Side-chain replacements in a minibinder against a VapC45 PIN-like domain protein

The target was a bacterial VapC45 PIN-like domain-containing protein.

Target sequence: MSRVKPAEVSFYLDADLLGLAHVLAALRPDVTFPGDPGIVIHKRERPPCPVLTPAAKDTEWIPVAAQNRWLIITRDRRIQEHRGEIIAVRESGARMVALSGPDARGTFEQLEIVMIQWRAITQLLTKPGPFIYTATRTSLRAVSLD

Starting binder sequence: MSKLKLTKMQVLPLAFYVRTGEFDRDNAEELLGRPFPSDEEFQEAKRIAKRALREYDRRAKRERR

Structure prediction before any mutation:
Amino acid sequence: MSRVKPAEVSFYLDADLLGLAHVLAALRPDVTFPGDPGIVIHKRERPPCPVLTPAAKDTEWIPVAAQNRWLIITRDRRIQEHRGEIIAVRESGARMVALSGPDARGTFEQLEIVMIQWRAITQLLTKPGPFIYTATRTSLRAVSLD
Amino acid sequence: MSKLKLTKMQVLPLAFYVRTGEFDRDNAEELLGRPFPSDEEFQEAKRIAKRALREYDRRAKRERR
Repeated sequence: MSRVKPAEVSFYLDADLLGLAHVLAALRPDVTFPGDPGIVIHKRERPPCPVLTPAAKDTEWIPVAAQNRWLIITRDRRIQEHRGEIIAVRESGARMVALSGPDARGTFEQLEIVMIQWRAITQLLTKPGPFIYTATRTSLRAVSLD
Repeated sequence: MSKLKLTKMQVLPLAFYVRTGEFDRDNAEELLGRPFPSDEEFQEAKRIAKRALREYDRRAKRERR
């Protein structure tokens, strides 16, 4: 009987959400983020994140997250970056939830969205990619990848 | 009646633990960085977290319209 078991990482929070990432990664072992050194928490050992730095570009980290089958949680992108994100998700098979709107400006508000939408977000863990959904306190809506 | 005071930044993660089914004394004490001095205070923290979760859900339902 082992007192410490390996964590199965399910979620990756990207660099735009590092405040939220630190909060969630301290609450549960299945959340990682760029530069995460790993930790033992709740008797589970989370390994270091293979994305070593929050400075990694979308073309670098999105394929890594897809290869690891993580559900990506990110902040909704500015319009000029949106097409590049869609292409990277479509080509890699990545699965992404983007926290959107005025409700997603700070760590507290971001955690509120995640808490309110938690059941819907966890159902997405079983859905094959590629996809992008946007999430607010009141909605979870698919984004066209075309 | 309650002697326990929790900040909004403490209550929200505790409510998240209620949502995920991971609320227990060990997890709550780790989050707060201290042991509860009594079971009564632990149970009060649980009540606060459950109430907060219900209020967040109620607010979100109203906002959908």

All structures and binding outcomes below are computed predictions, and none was measured in an experiment.

1. R19P. In the binder's first helix, R19 hydrogen-bonded to the backbone of target M115 and lay against target W118, near the like charge of target R119. The variant scored far below the starting design and could not be placed on the target with confidence. Proline has no side-chain hydrogen-bond donor and may also have distorted the helix.

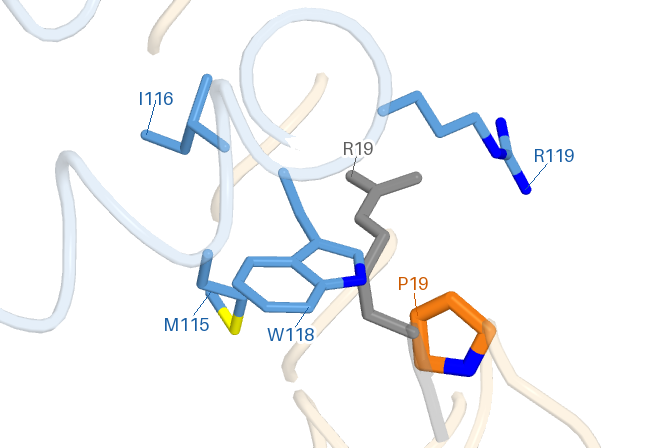
R19P overlaid on the earlier pose near target M115, W118 and R119, with the old side chain gray, the new one orange and target residues blue. Each close-up shows one of several predicted models, with close polar atoms joined by dashes; the text follows the consensus of the predictions, so the two can differ.

2. L31F. Binder L31, in the second helix, rested against target L27. This variant scored about level with the starting design, which remained the working design. Phenylalanine kept the contact, suggesting room for a larger hydrophobic group, while the hydrogen bond from binder Y56 to target E112 disappeared.

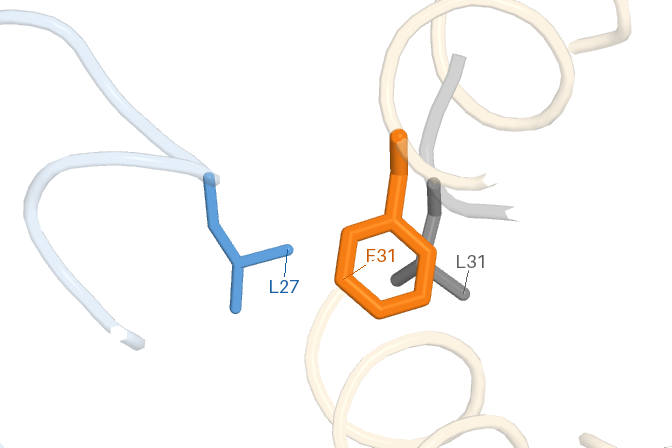
L31F beside target L27.

3. R19D. Aspartate replaced the arginine that met target M115 and W118. The score fell far below that of the working design, and no reliable pose emerged. A negative charge might have complemented target R119, but aspartate is short and cannot donate the hydrogen bond that arginine made.

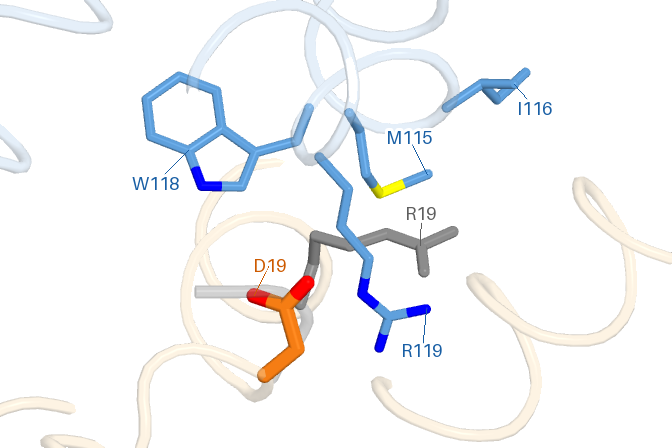
R19D overlaid on the earlier pose near target M115, W118 and R119.

4. Y17D. Binder Y17, in the first helix, lay against target L27 and hydrogen-bonded to its backbone. The variant scored below the working design. D17 made no lasting contact with the target, and a charged carboxylate was probably a poor neighbor for the leucine and its backbone carbonyl.

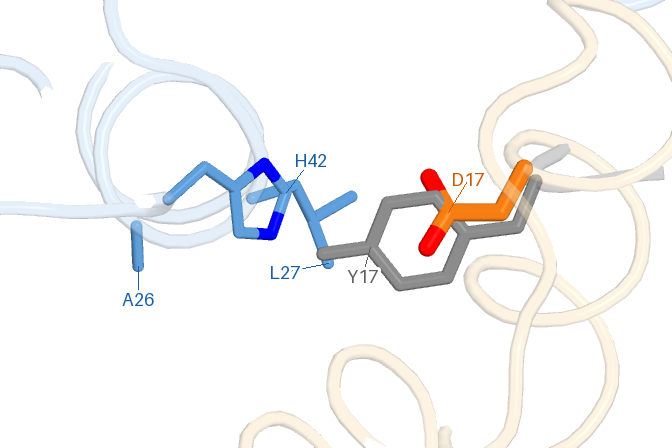
Y17D near target A26, L27 and H42.

5. R19F. An aromatic ring took the place of the binder arginine beside target M115 and W118. The result was a score far below the working design's, with an uncertain binding mode. Phenylalanine could in principle pack on tryptophan, so nonpolar contact alone seemed insufficient here without the backbone hydrogen bond.

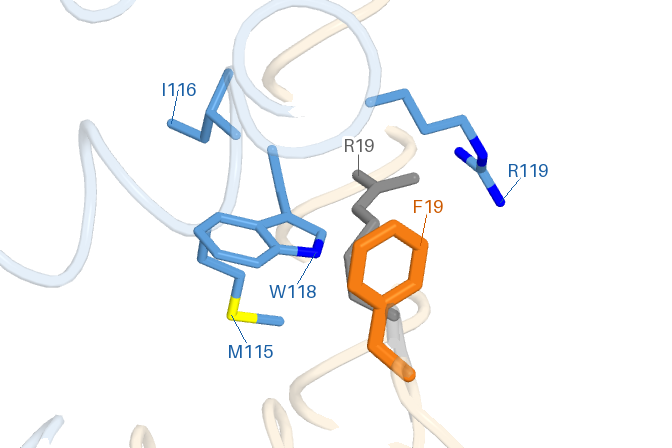
R19F near target M115, W118 and R119.

6. Y17W. The binder tyrosine that contacted target L27 was enlarged to tryptophan. This scored below the working design, and its placement was unreliable. The double ring may have been too bulky for the space beside L27.

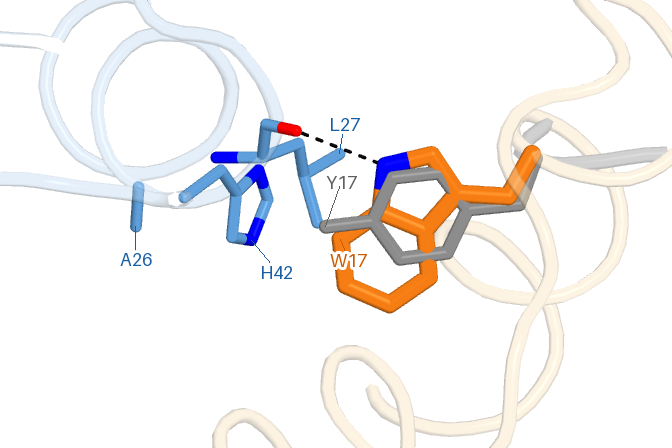
Y17W near target A26, L27 and H42.

7. F16Q. From the first helix, binder F16 reached into a hydrophobic patch formed by target L24, L27, V114, M115 and W118. With glutamine there, the design scored far below the working design and had no dependable pose. A flexible polar amide presumably could not fill this patch as the ring had.

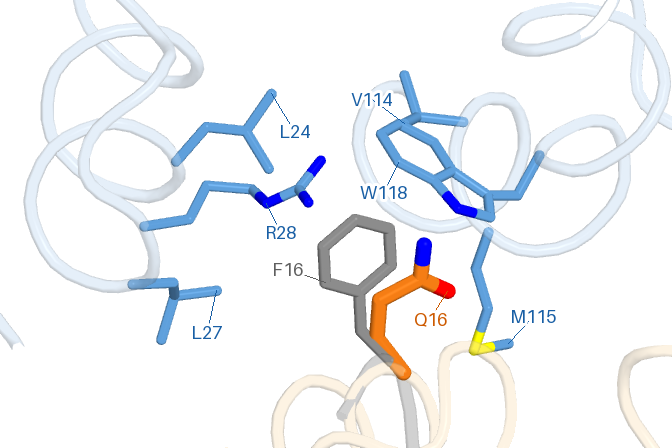
F16Q overlaid on the earlier pose among target L24, L27, V114, M115 and W118.

8. R19E+E30D+R59L. Binder R19 engaged target M115 and W118, E30 in the second helix grazed target I41 and H42, and R59 in the third helix had no persistent contact. The combination scored far below the working design and was not docked with confidence. The replacements could not be separated, although losing R19 was a plausible cause given the earlier results at that position.

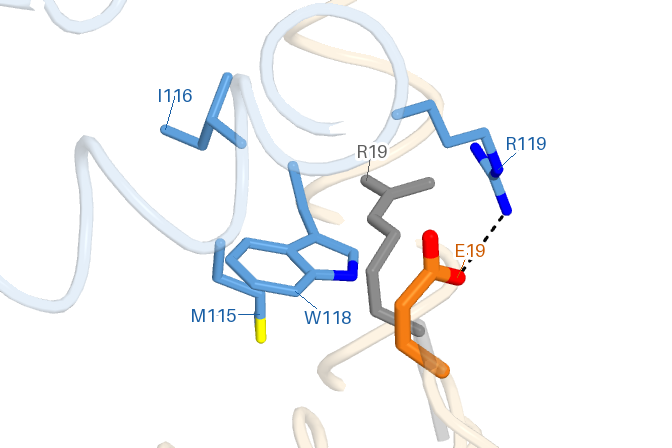
R19E near target M115, W118 and R119.

9. V11I+P13Q+L31F. In the binder's first helix, V11 made no regular target contact and P13 touched target L27 and L111, while L31 in the second helix also touched L27. Scoring far above the working design, this variant took its place. I11 stayed clear of the target, Q13 lay against target V23 and L27, and F31 remained on L27. Binder E30 also gained a hydrogen bond to the backbone of target H42. Removing a proline may have regularized the first helix, and L31F alone had changed little, but neither P13Q nor V11I was tested separately.

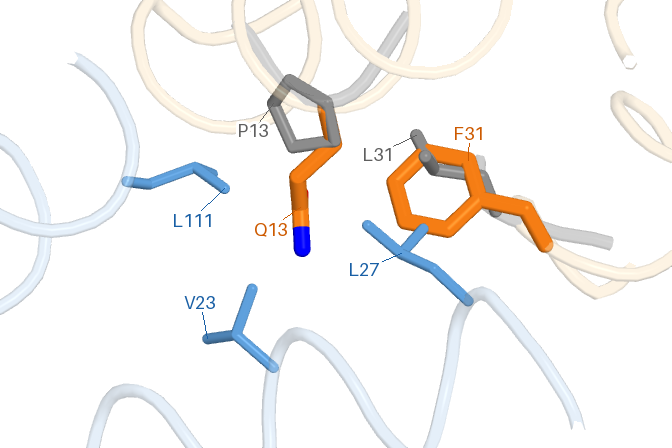
P13Q and L31F near target V23, L27 and L111.

10. P37E. Binder P37 sat in a loop and had no sustained contact with the target. The variant scored above the working design and was carried forward. E37 made no such contact either, so the interface did not explain the gain, which may have come from the binder's own conformation or charge.

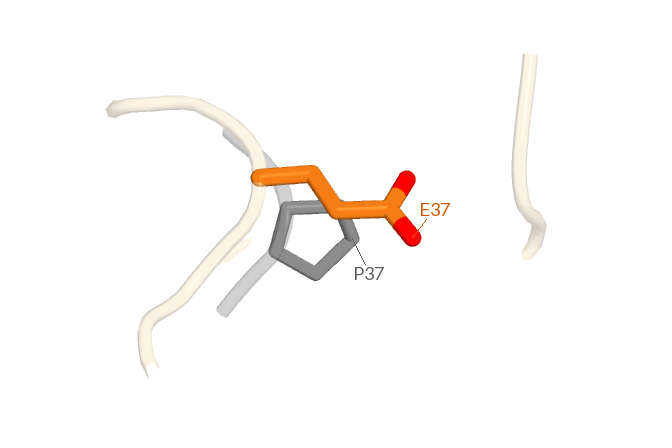
P37E, with no target residue close enough to be drawn.

11. F16Y. In the working design, binder F16 was surrounded by target L24, R28, V114, M115 and W118. Adding a hydroxyl put the score far below the working design's and left the pose uncertain. As with glutamine, the likely cost was a polar group in a mostly nonpolar pocket, here perhaps compounded by crowding.

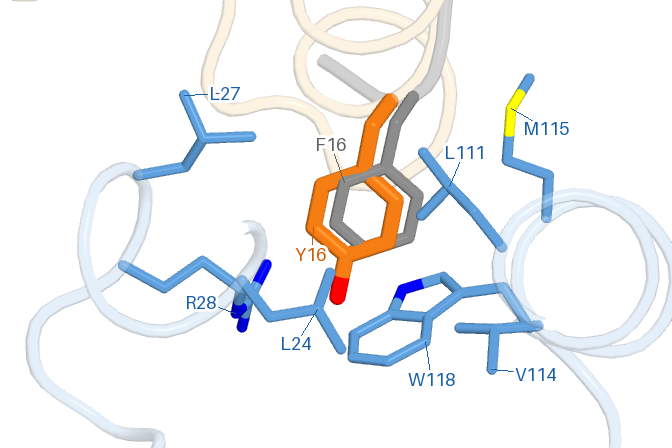
F16Y among target L24, L27, R28, V114, M115 and W118.

12. M9F. Near the start of the first helix, binder M9 touched target F108. The variant scored far below the working design. F9 contacted target V23, T107, F108 and L111, but binder F16 lost touch with target R28. The rigid ring may have shifted the helix in a way that flexible methionine did not, so that a broader local contact came with a poorer overall fit.

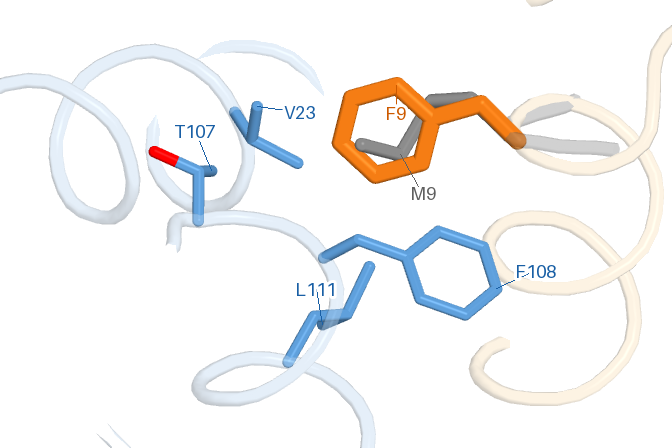
M9F near target V23, T107, F108 and L111.

13. M9Q+F16Y+F31I. Binder M9 lay on target F108, F16 occupied the pocket beside target M115 and W118, and F31 covered target L27. Together these replacements scored far below the working design, with no trustworthy pose. F16Y alone had caused a large drop, so little could be inferred about the other two.

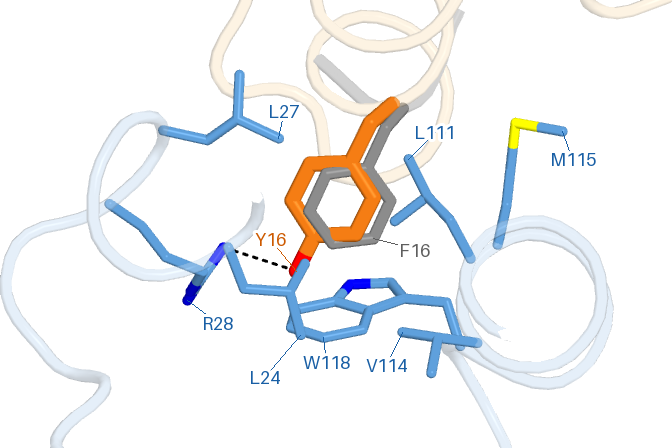
F16Y near target L24, L27, R28, V114, M115 and W118.

14. L12S+F31M+R59Y. Binder L12, in the first helix, nestled among target F108, L111, E112 and M115, and F31 touched target L27. Binder R59 by now formed a salt bridge with target E112, near the like charge of target R137. The variant came in far below the working design and could not be positioned reliably. Serine would leave a hydrophobic space unfilled and tyrosine would forfeit the salt bridge, but the contribution of each replacement was unresolved.

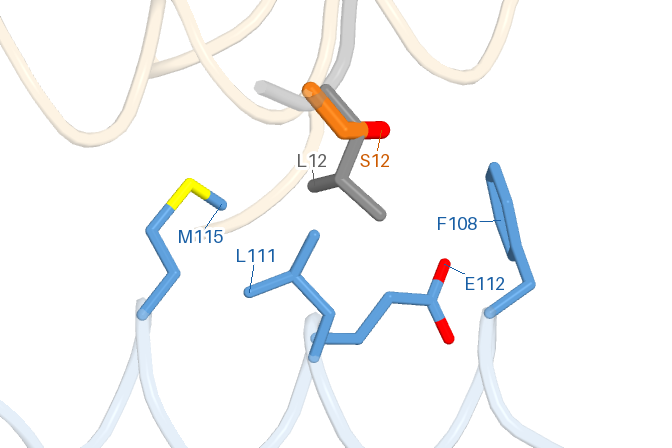
L12S overlaid on the earlier pose near target F108, L111, E112 and M115.

15. Y56A. From the third helix, binder Y56 hydrogen-bonded to target E112 and pressed against both E112 and M115. The alanine variant scored above the working design and succeeded it. A56 touched target I116, and in the first helix binder M9 gained contact with target V23 while F16 regained target L27. Removing the bulky ring may have let the helices settle more snugly, outweighing the lost hydrogen bond.

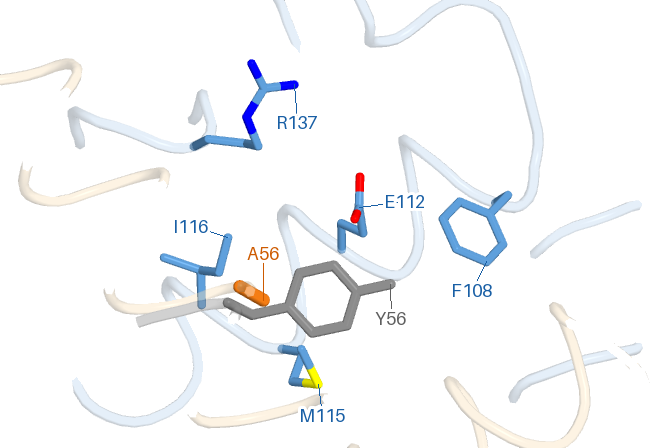
Y56A near target E112, M115 and I116.

16. Y17N. Binder Y17 now lay against target L27 and H42, hydrogen-bonding to the backbone of the former and also to the latter. The score was essentially unchanged, and the working design was retained. N17 only brushed L27, while binder Q13 gained a hydrogen bond to the backbone of target V23, which may have compensated. A small neutral residue was thus tolerated where aspartate and tryptophan had not been, although those were tested in the starting design.

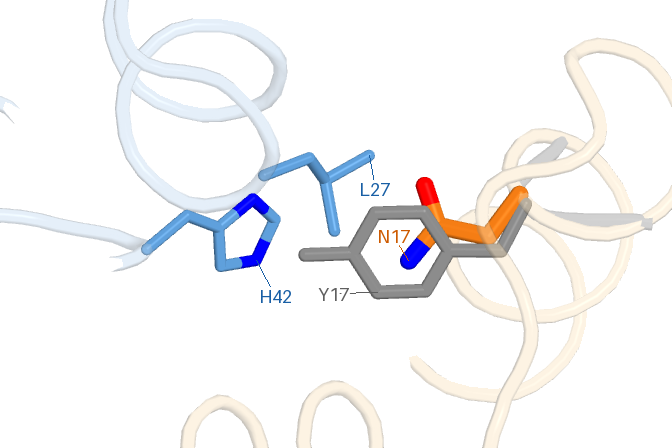
Y17N near target L27 and H42.

The best design overall was variant 15, which carried V11I+P13Q+L31F+P37E+Y56A. It scored far above the starting design, and its interface was predicted with confidence.

Final binder sequence: MSKLKLTKMQILQLAFYVRTGEFDRDNAEEFLGRPFESDEEFQEAKRIAKRALREADRRAKRERR

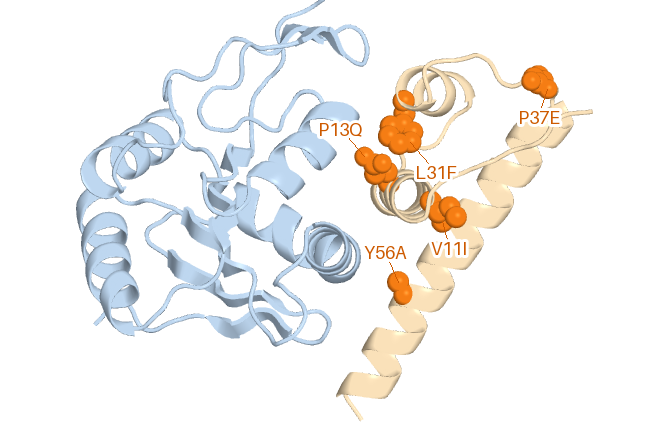
The final complex, with the target pale blue, the binder pale orange and side chains that differ from the start shown as orange spheres.

Against this target, the predictions favored a first helix with closely fitted hydrophobic side chains. Binder position 16 preferred phenylalanine over glutamine or tyrosine in the pocket lined by target L24, L27, V114, M115 and W118. Position 9 preferred methionine over phenylalanine beside target F108, and leucine at 12 covered target F108, L111 and M115, though it was never replaced alone. Arginine at 19, hydrogen-bonded to the backbone of target M115, was favored over proline, aspartate and phenylalanine despite the nearby positive charge of target R119.

Around target L27, the models accepted leucine or phenylalanine at binder position 31 and tyrosine or asparagine at 17, and glutamine at 13 belonged to the most beneficial combination. They preferred alanine to tyrosine at 56, facing target I116, and glutamate to proline at 37, away from the interface. Salt bridges from binder E22, R59 and E63 to target R28, E112 and R137, respectively, completed the modelled interface but were not tested individually. The changes predicted to be worth avoiding were polar groups at 16, loss of arginine at 19, aspartate at 17, and extra bulk at 9 or 17.